# Fitting a helical minibinder to a plasmid replication-relaxation protein

An arginine on one of the target's helices marked this binding site, offering both a charged tip and a long aliphatic stem for a partner to lie against. The target was a protein involved in plasmid replication-relaxation, or possibly one domain of it, and the binder was a 65-residue design with two helices. All structures and effects on binding described here came from computation, and none from measurement.

Target sequence: MSSESSDSHSCDSCEPNPPTSSNPSPSPSSRRPSRQERLEHLRRLTLRDRTLLGWLAEHYLLSTDQIAKALFPSRRAALVRLATLRSIEAVTRFVDVTTGTGQYLYALGPLGAVLHPTAYTDPDRPAARPPRSSIERTERIVGSHKLRHLLGVNQLFVDLHAYTRTDPNARLLRWWSEQHATAAYAAADIRPDAHGVWSVGDRTVGFFLEHDNNTENLGRVLRKLRAYERLTEFGPRYPVLLRVRSRRREANLLRALAGVPTAMPVATGVHDEHPAGPAWTLTTDPGLRRWLHELPSDHGPDNPATNPHRFTHPDND

Starting binder: MKKEIKKYFDKQFDIIYKLLDDFFKKNPDYDDDEEAVKELKLLLKEYKTLSKSKLDFIKKIKKNG

Co-folded model of the target and the binder:
């Protein structure tokens, strides 16, 4: 309800008022920039721009509100910068026609894709076709039922990153896409919606996210939890976060999981609660909300004290 | 040997997962049906028992090895 709803509901493109939007009809971009102009624009990219482009390379799509919340002091500042990044083809823009909001979504453009051809490519599997494969995957997602799921997954990490801008003791050390996490933990045959590493003060918590836009049946939840238990046999014991749409669905899930033994922590939360706040409930202690950094988490061989390279912040790469 | 025991548990979990898949397919609104809720509770009890058995077995192997 906070900042994301006001601009998407008021935009003329979401509620087309046909006569006026056609008068300043969007001119096609005048001309493509020359090679020299592209090189000059690359030199002018800020650290914030490079962070955004890296996120779009890894996570495909972010809404205007998500970008503004995570990286800008205001929505207006974000729109001004995004217009510049669009004009040089560093990003491209879609209208969301599937989630009912009509909001703008941003993805890598052709120049942005040149900068990040292999951001999450396994070194043993070289990128088959940099820039196009991310663009092609993004175009497939924009028109599909998977868009709401992706934006919901990304929202958790946008909220965590935005929190770090107001709390100097908090850091988002890792934000891996489904593809990245699946590849990294292929030996366990798990397919997390995302993987993150969250740090507050001296506590560092790795976690897996399982995002549920709709009712997911308990059998599928149990099957997913079984897969994460395989990882604990040789890897980290990270909490698995089951994030659902409502408190009612969360209560039903907690009741069903009561007494189900697992080798790793399992916690529930809801989409509308801030992930950096006391928003998480362990299935073993269903009456208590905990902060994300308070969840039990055992890095195992991924321990940041002994393997610092595994926790390099993406902004510092 | 240990590999065979892991295969046993994996097979038993696959059986329970299939029963759960079939249950939810037949009972999309199970919360409104007292018989469906009873059936789900029995399936969950079986899952909990199997899960505890596997964890207990793993614990025994680690202590003996």
């Amino acid at each position: 309800m906070s900042s994301e709803s006001s601009d998407s509901h008021s935009c003329d493109s979401c509620e087309p008022n046909p006569p006026t939007s056609s008068n300043p009809s969007p001119s096609p971009s005048s001309r493509r920039p020359s090679r020299q102009e592209r090189l000059e624009h690359l030199r002018r990219l800020t650290l914030r721009d490079r962070t955004l482009l890296g996120w779009l390379a890894e996570h495909y799509l972010l809404s205007t509100d998500q970008i503004a919340k995570a990286l800008f002091p205001s929505r207006r500042a974000a729109l001004v910068r995004l217009a510049t990044l669009r004009s040089i083809e560093a990003v491209t823009r879609f209208v969301d026609v599937t989630t009912g909001t009509g909001q703008y979504l941003y993805a890598l453009g052709p120049l942005g894709a040149v900068l990040h051809p292999t951001a999450y490519t396994d070194p043993d599997r070289p990128a088959a076709r940099p820039p196009r494969s991310s663009i092609e995957r993004t175009e497939r997602i924009v028109g599909s039922h998977k868009l709401r799921h992706l934006l919901g997954v990304n929202q958790l990490f946008v909220d965590l990153h935005a929190y770090t801008r107001t709390d100097p003791n908090a850091r988002l050390l890792r934000w891996w896409s489904e593809q990245h996490a699946t590849a990294a933990y292929a030996a366990a045959d798990i397919r997390p919606d995302a993987h993150g590493v969250w740090s507050v003060g001296d506590r560092t918590v790795g976690f897996f996210l399982e995002h549920d836009n709709n009712t997911e049946n308990l059998g599928r939840v149990l099957r997913k939890l079984r897969a994460y238990e395989r990882l604990t046999e040789f890897g980290p014991r990270y909490p698995v976060l089951l994030r659902v749409r409502s408190r009612r669905r969360e209560a039903n899930l907690l009741r069903a999981l009561a007494g189900v033994p697992t080798a790793m922590p399992v916690a529930t939360g809801v989409h509308d609660e801030h992930p950096a706040g006391p928003a998480w409930t362990l299935t073993t202690d269903p009456g208590l909300r905990r902060w994300l950094h308070e969840l039990p988490s055992d890095h195992g061989p991924d321990n940041p004290a002994t393997n610092p390279h595994r926790f390099t912040h993406p902004d510092n790469d | 040997m240990k590999k065979e025991i892991k295969k046993y548990f994996d097979k038993q979990f696959d059986i329970i997962y299939k029963l759960l898949d079939d249950f939810f397919k037949k009972n999309p609104d199970y919360d409104d049906d007292e018989e469906a809720v009873k059936e789900l509770k029995l399936l969950l009890k079986e899952y909990k028992t199997l899960s505890k058995s596997k964890l207990d077995f793993i614990k025994k192997i680690k202590k003996n090895g």

That arginine, Arg226, shared a helical stretch of the target with Leu218, Gly219, Leu222 and Arg223, while a nearby loop ran from Ala258 to Ala263. The binder's first helix lay along the helical stretch, and its second reached the loop. Each trial mutated the current lead, initially the starting binder, and was compared with it.

## Trial 1: Tyr17→Phe

Predicted affinity was much lower with Tyr17→Phe. On the binder's first helix, Tyr17 had rested against the target's Leu222, Arg223 and Arg226. The mutation removed only a hydroxyl, yet the variant could not be placed reliably on the target. No hydrogen bond had been assigned to that hydroxyl, so the contacts left the drop unexplained. The starting binder remained the lead.

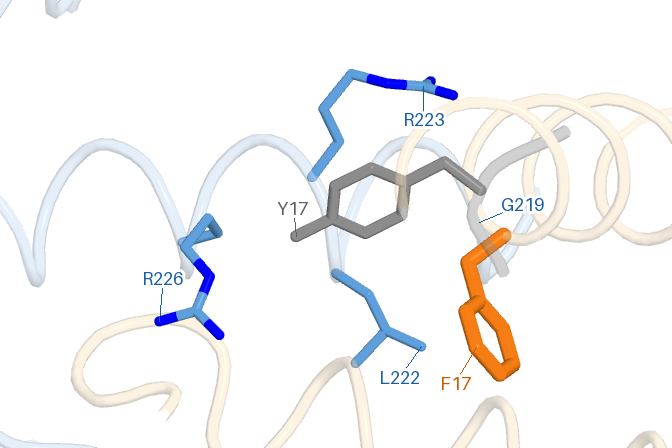
Tyr17→Phe overlaid on the earlier pose, with the old side chain in gray, the new one in orange, and target residues Gly219, Leu222, Arg223 and Arg226 in blue. The close-ups each come from a single predicted structure, whose polar contacts are dashed; the text goes by what most predictions agree on, which may be fewer bonds.

## Trial 2: Tyr17→Phe + Ser51→Ala

Together, Tyr17→Phe + Ser51→Ala were predicted to boost binding. Phe17 kept the tyrosine's partners, and Ala51, on the second helix, met the target's Pro261 as serine had. The binder's Lys48 now reached Pro261 too.

Comparison with the first trial isolated the benefit of Ala51 when Phe17 was present. Alanine favors helices and may have suited the nonpolar proline ring better than serine did. Whether Phe17 itself helped remained unknown. Both mutations entered the current lead.

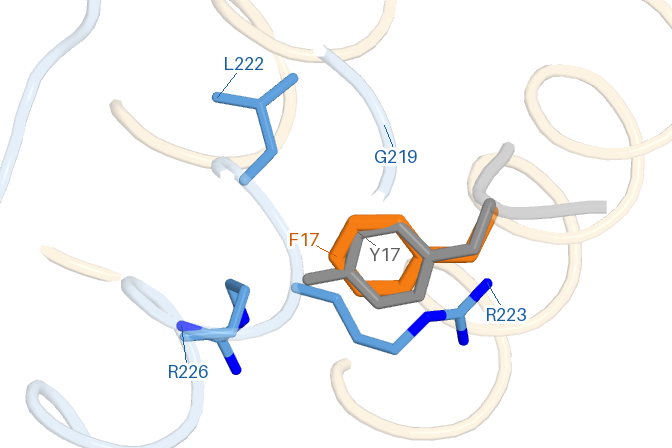
Tyr17→Phe beside the target's Gly219, Leu222, Arg223 and Arg226.

## Trial 3: Tyr47→Ile + Leu55→Ile

The modelled interaction got far weaker with Tyr47→Ile + Leu55→Ile. Both positions lay on the second helix, where Tyr47 had bridged the target's Leu222, Arg226 and Val260, and Leu55 had covered Pro261, Thr262 and Ala263. No dependable binding arrangement emerged afterward. Isoleucine branches close to the backbone and lacks tyrosine's reach, which may have spoiled the fit, but neither mutation could be blamed individually. The pair was dropped.

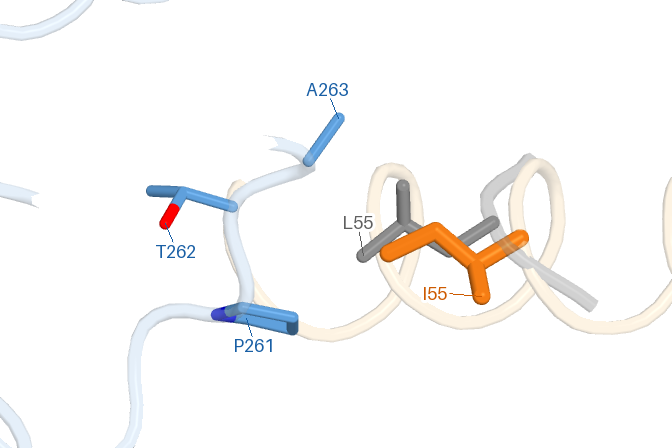
Leu55→Ile superimposed on the earlier pose, near the target's Pro261, Thr262 and Ala263.

## Trial 4: Leu55→Phe

Leu55→Phe was predicted to diminish binding. The ring retained the target's Pro261 but lost Thr262 and Ala263. The binder's Lys48 gained a hydrogen bond to the backbone of Ala256 while losing its packing against Gly259 and Pro261, and the lead's salt bridge from Lys54 to the target's Glu233 disappeared. A rigid ring apparently followed this loop less well than leucine, which stayed.

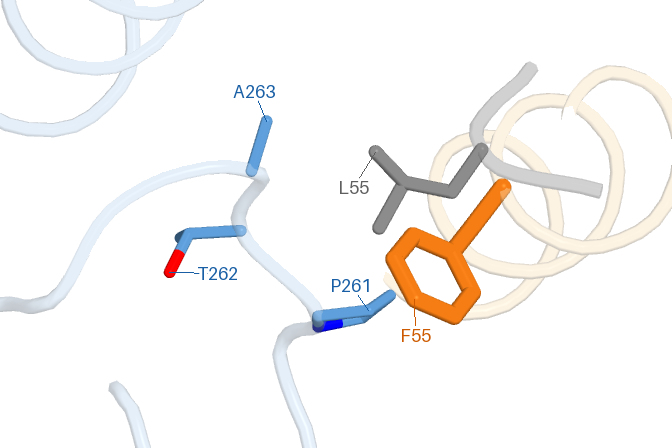
Leu55→Phe with the target's Pro261, Thr262 and Ala263.

## Trial 5: Leu20→Ile + Phe24→Ser

The combination Leu20→Ile + Phe24→Ser was predicted to be severely damaging. Along the first helix, Leu20 had sat over the target's Gly219, and Phe24 against Asn217 and Leu218. The variant's position on the target became uncertain. Losing a large ring and altering the neighboring branch probably stripped packing from this end of the site, although the two effects were inseparable. Neither mutation was kept.

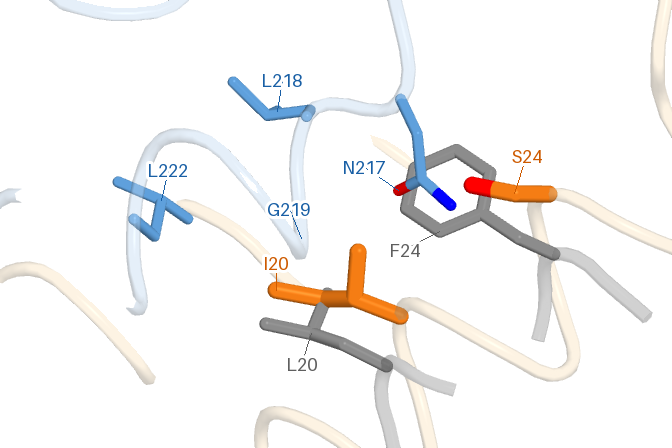
Leu20→Ile and Phe24→Ser near the target's Asn217, Leu218, Gly219 and Leu222.

## Trial 6: Lys11→Glu + Leu55→Lys

With Lys11→Glu + Leu55→Lys, predicted affinity was lower. Position 11, on the first helix, made no lasting target contact with either charge. Lys55 only grazed Pro261, giving up leucine's spread across the target loop. The binder also lost the packing of Lys48 on Pro261 and the bridge from Lys54 to Glu233. A charge on a largely nonpolar patch was the likelier cause, though an indirect effect of Glu11 remained possible. The lead was unchanged.

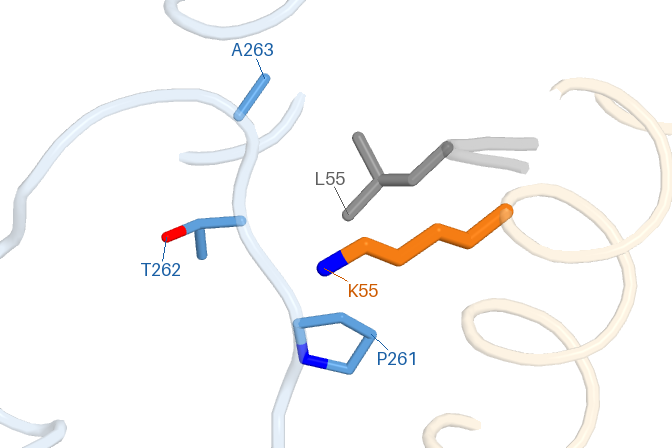
Leu55→Lys next to the target's Pro261, Thr262 and Ala263.

## Trial 7: Lys6→Asn + Lys48→Tyr

Lys6→Asn + Lys48→Tyr weakened the modelled interaction. Early in the first helix, the lead's Lys6 had formed a salt bridge with the target's Glu233, which asparagine reduced to a hydrogen bond. Tyr48 still lay along Gly259, Val260 and Pro261, but lacked lysine's hydrogen bond to the Ala258 backbone. Either polar loss could have mattered, and both lysines were retained.

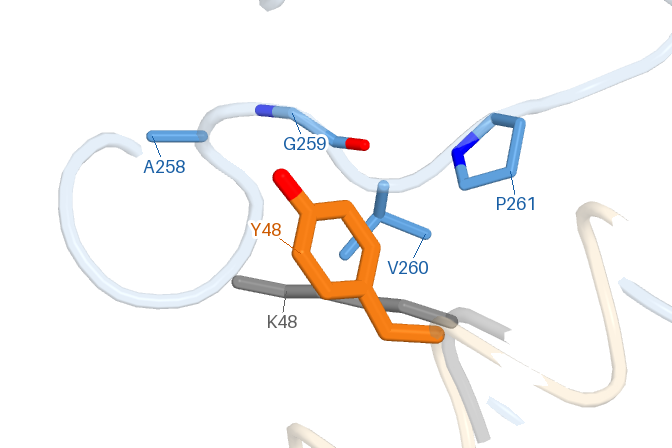
Lys48→Tyr alongside the target's Ala258, Gly259, Val260 and Pro261.

## Trial 8: Phe13→Ile + Tyr47→Phe

Predicted affinity fell sharply for Phe13→Ile + Tyr47→Phe. Ile13, on the first helix, still touched the target's Arg226, but Phe47 kept only Leu222, losing Arg226 and Val260. The binder's Asp10 and Asp14 picked up polar contacts with Arg226, while Lys48 left Pro261 and Lys54 left Glu233.

An aromatic face can lie favorably against arginine, so the missing ring at 13 may have been costly, as may the missing hydroxyl at 47. The new contacts evidently did not compensate, and the variant was set aside.

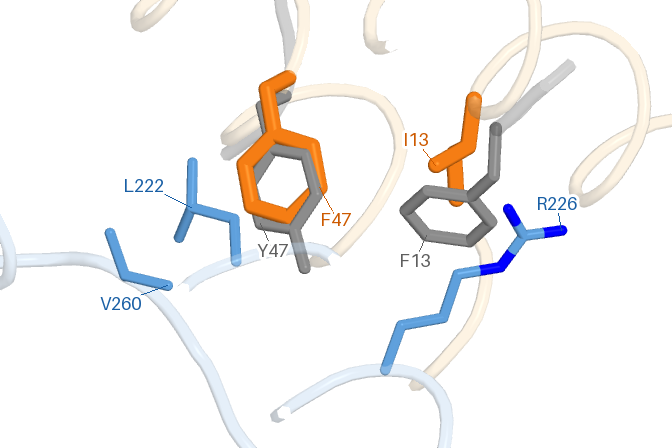
Phe13→Ile and Tyr47→Phe around the target's Leu222, Arg226 and Val260.

## Trial 9: Phe24→Trp

The single mutation Phe24→Trp was predicted to be damaging. Tryptophan stayed against the target's Asn217 but no longer met Leu218. Its larger ring system perhaps could not settle where the phenyl ring had, so the lead kept Phe24.

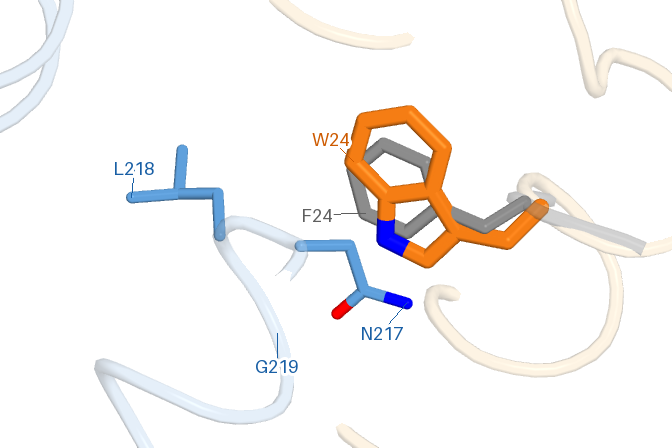
Phe24→Trp by the target's Asn217, Leu218 and Gly219.

## Trial 10: Phe13→Leu + Lys62→Tyr

For Phe13→Leu + Lys62→Tyr, the modelled interaction got weaker. Leu13 remained on the target's Arg226. Position 62, late in the second helix, merely brushed Thr232 as lysine and Glu233 as tyrosine. As in trial 8, the binder's Asp10 and Asp14 engaged Arg226, while Lys48 lost Pro261 and Lys54 lost Glu233. This recurring shift suggested that the Phe13 ring helped position the interface, though it was never mutated alone. Both mutations were discarded.

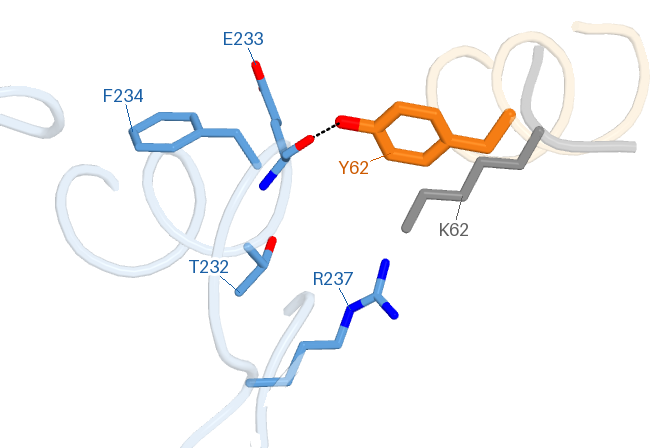
Lys62→Tyr near the target's Thr232, Glu233, Phe234 and Arg237.

## Trial 11: Leu20→Phe

Predicted affinity was higher with Leu20→Phe. Leucine had covered the target's Gly219, whereas phenylalanine reached Leu222 as well. Glycine has no side chain and leaves room on a helix surface, which the ring plausibly filled while adding hydrophobic contact. This variant became the current lead.

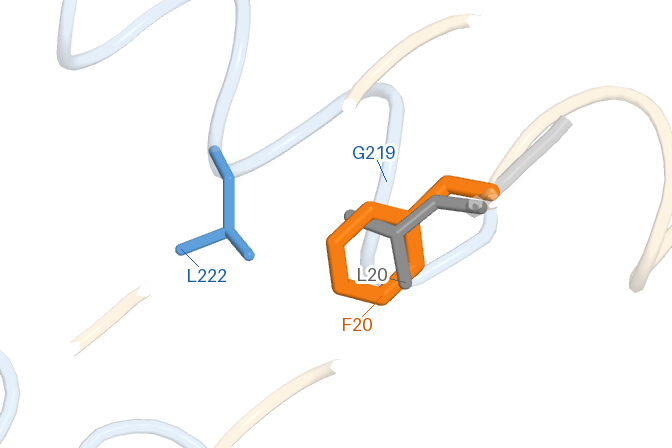
Leu20→Phe over the target's Gly219 and Leu222.

## Trial 12: Met1→Gly + Phe24→Tyr

Met1→Gly + Phe24→Tyr was predicted to be advantageous. The binder's first residue, outside the helices, had no persistent target contact in either form. Tyr24 kept Asn217 and exchanged packing on Leu218 for a hydrogen bond to its backbone. A hydroxyl added to a ring of the same size offered the likeliest explanation, although Gly1 could have contributed. Both were carried forward.

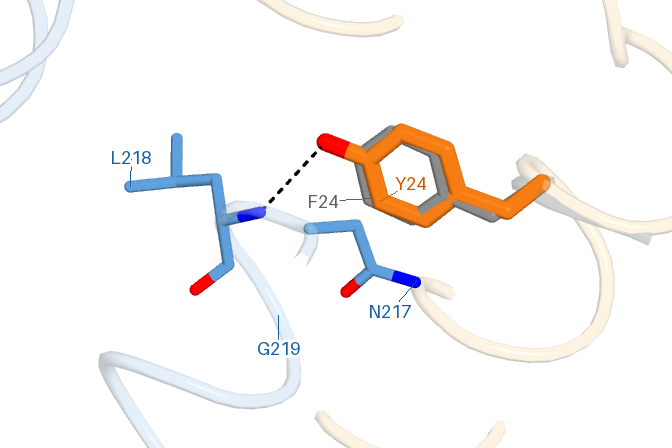
Phe24→Tyr beside the target's Asn217, Leu218 and Gly219.

## Trial 13: Leu55→Phe

Made in the updated lead, Leu55→Phe again lowered predicted affinity. Phe55 held Pro261 but not Thr262 or Ala263. The binder gained a salt bridge from Asp10 to Arg226 and packing from Leu44 to Ala256, yet Tyr47 lost Val260, and Lys48 its packing on Gly259 and Pro261. Similar results in two backgrounds strengthened the inference that this ring fitted the target loop poorly. Leu55 was retained.

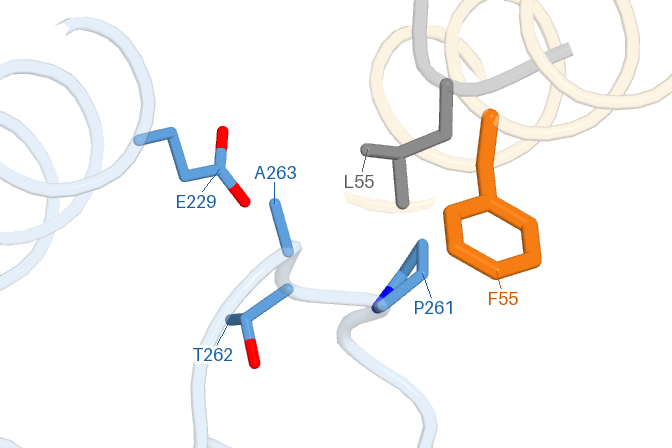
Leu55→Phe with the target's Glu229, Pro261, Thr262 and Ala263.

## Trial 14: Phe13→Gln + Tyr47→Ile

Phe13→Gln + Tyr47→Ile was predicted to diminish binding greatly. In the lead, Phe13 had lain against the target's Arg226, while Tyr47 hydrogen-bonded to it and packed against Leu222 and Val260. Without these rings, no convincing complex was obtained. Arg226 had probably lost support from both binder helices, although each mutation's share was unknown. The lead stood.

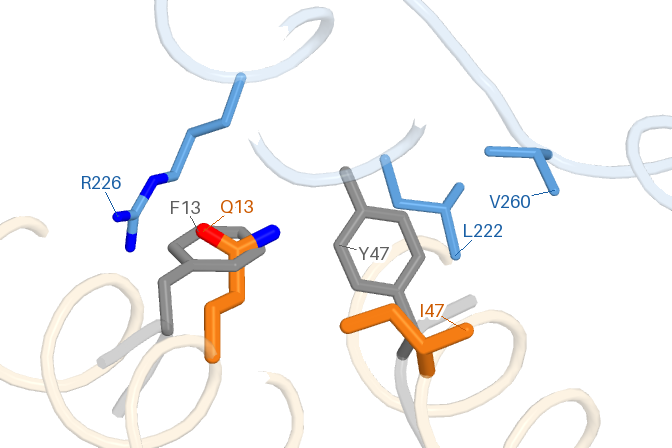
Phe13→Gln and Tyr47→Ile around the target's Leu222, Arg226 and Val260.

## The final design

The best design came from trial 12 and carried Met1→Gly + Tyr17→Phe + Leu20→Phe + Phe24→Tyr + Ser51→Ala. Its predicted affinity was much higher than the starting binder's, and its interface was modelled with confidence.

Final binder: GKKEIKKYFDKQFDIIFKLFDDFYKKNPDYDDDEEAVKELKLLLKEYKTLAKSKLDFIKKIKKNG

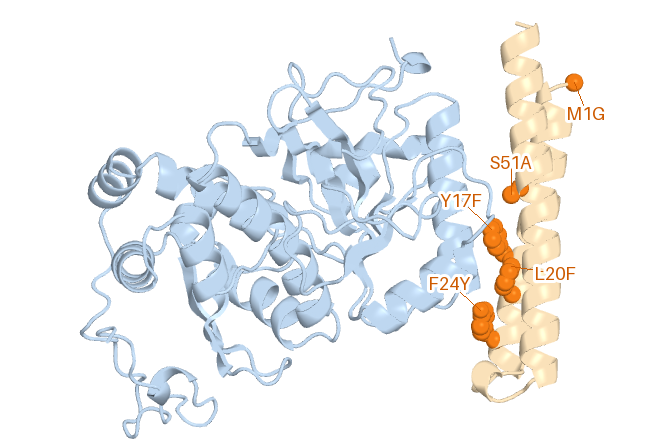
The whole final complex, with the target in pale blue, the binder in pale orange, and side chains that differ from the start as orange spheres.

## What this target wants from a binder

Along the target's helix, the predictions favored aromatic binder residues: Phe13 against Arg226, Phe17 across Leu222, Arg223 and Arg226, Phe20 over Gly219 and Leu222, and Tyr24 by Asn217 and the Leu218 backbone. Tyr47 linked this region to the loop. Support for Phe20 was direct, whereas evidence for the other rings came largely from paired mutations.

At the target's loop, the predictions favored a small Ala51 against Pro261, an aliphatic Leu55, and Lys48 for both packing and a backbone hydrogen bond. Salt bridges joined the binder's Lys6 and Lys54 to Glu233, and Asp21 to Arg223, while Leu44 covered Leu218. Of these supporting residues, only Lys6 was ever mutated.

The predictions argued against phenylalanine at 55, tryptophan at 24, and Phe17 without Ala51. Less directly, they disfavored lysine or isoleucine at 55, serine at 24, and replacing Phe13 or Tyr47. Overall, they favored side chains shaped to their patch of the target, since extra bulk helped over the glycine at position 20 but hurt at 24 and 55.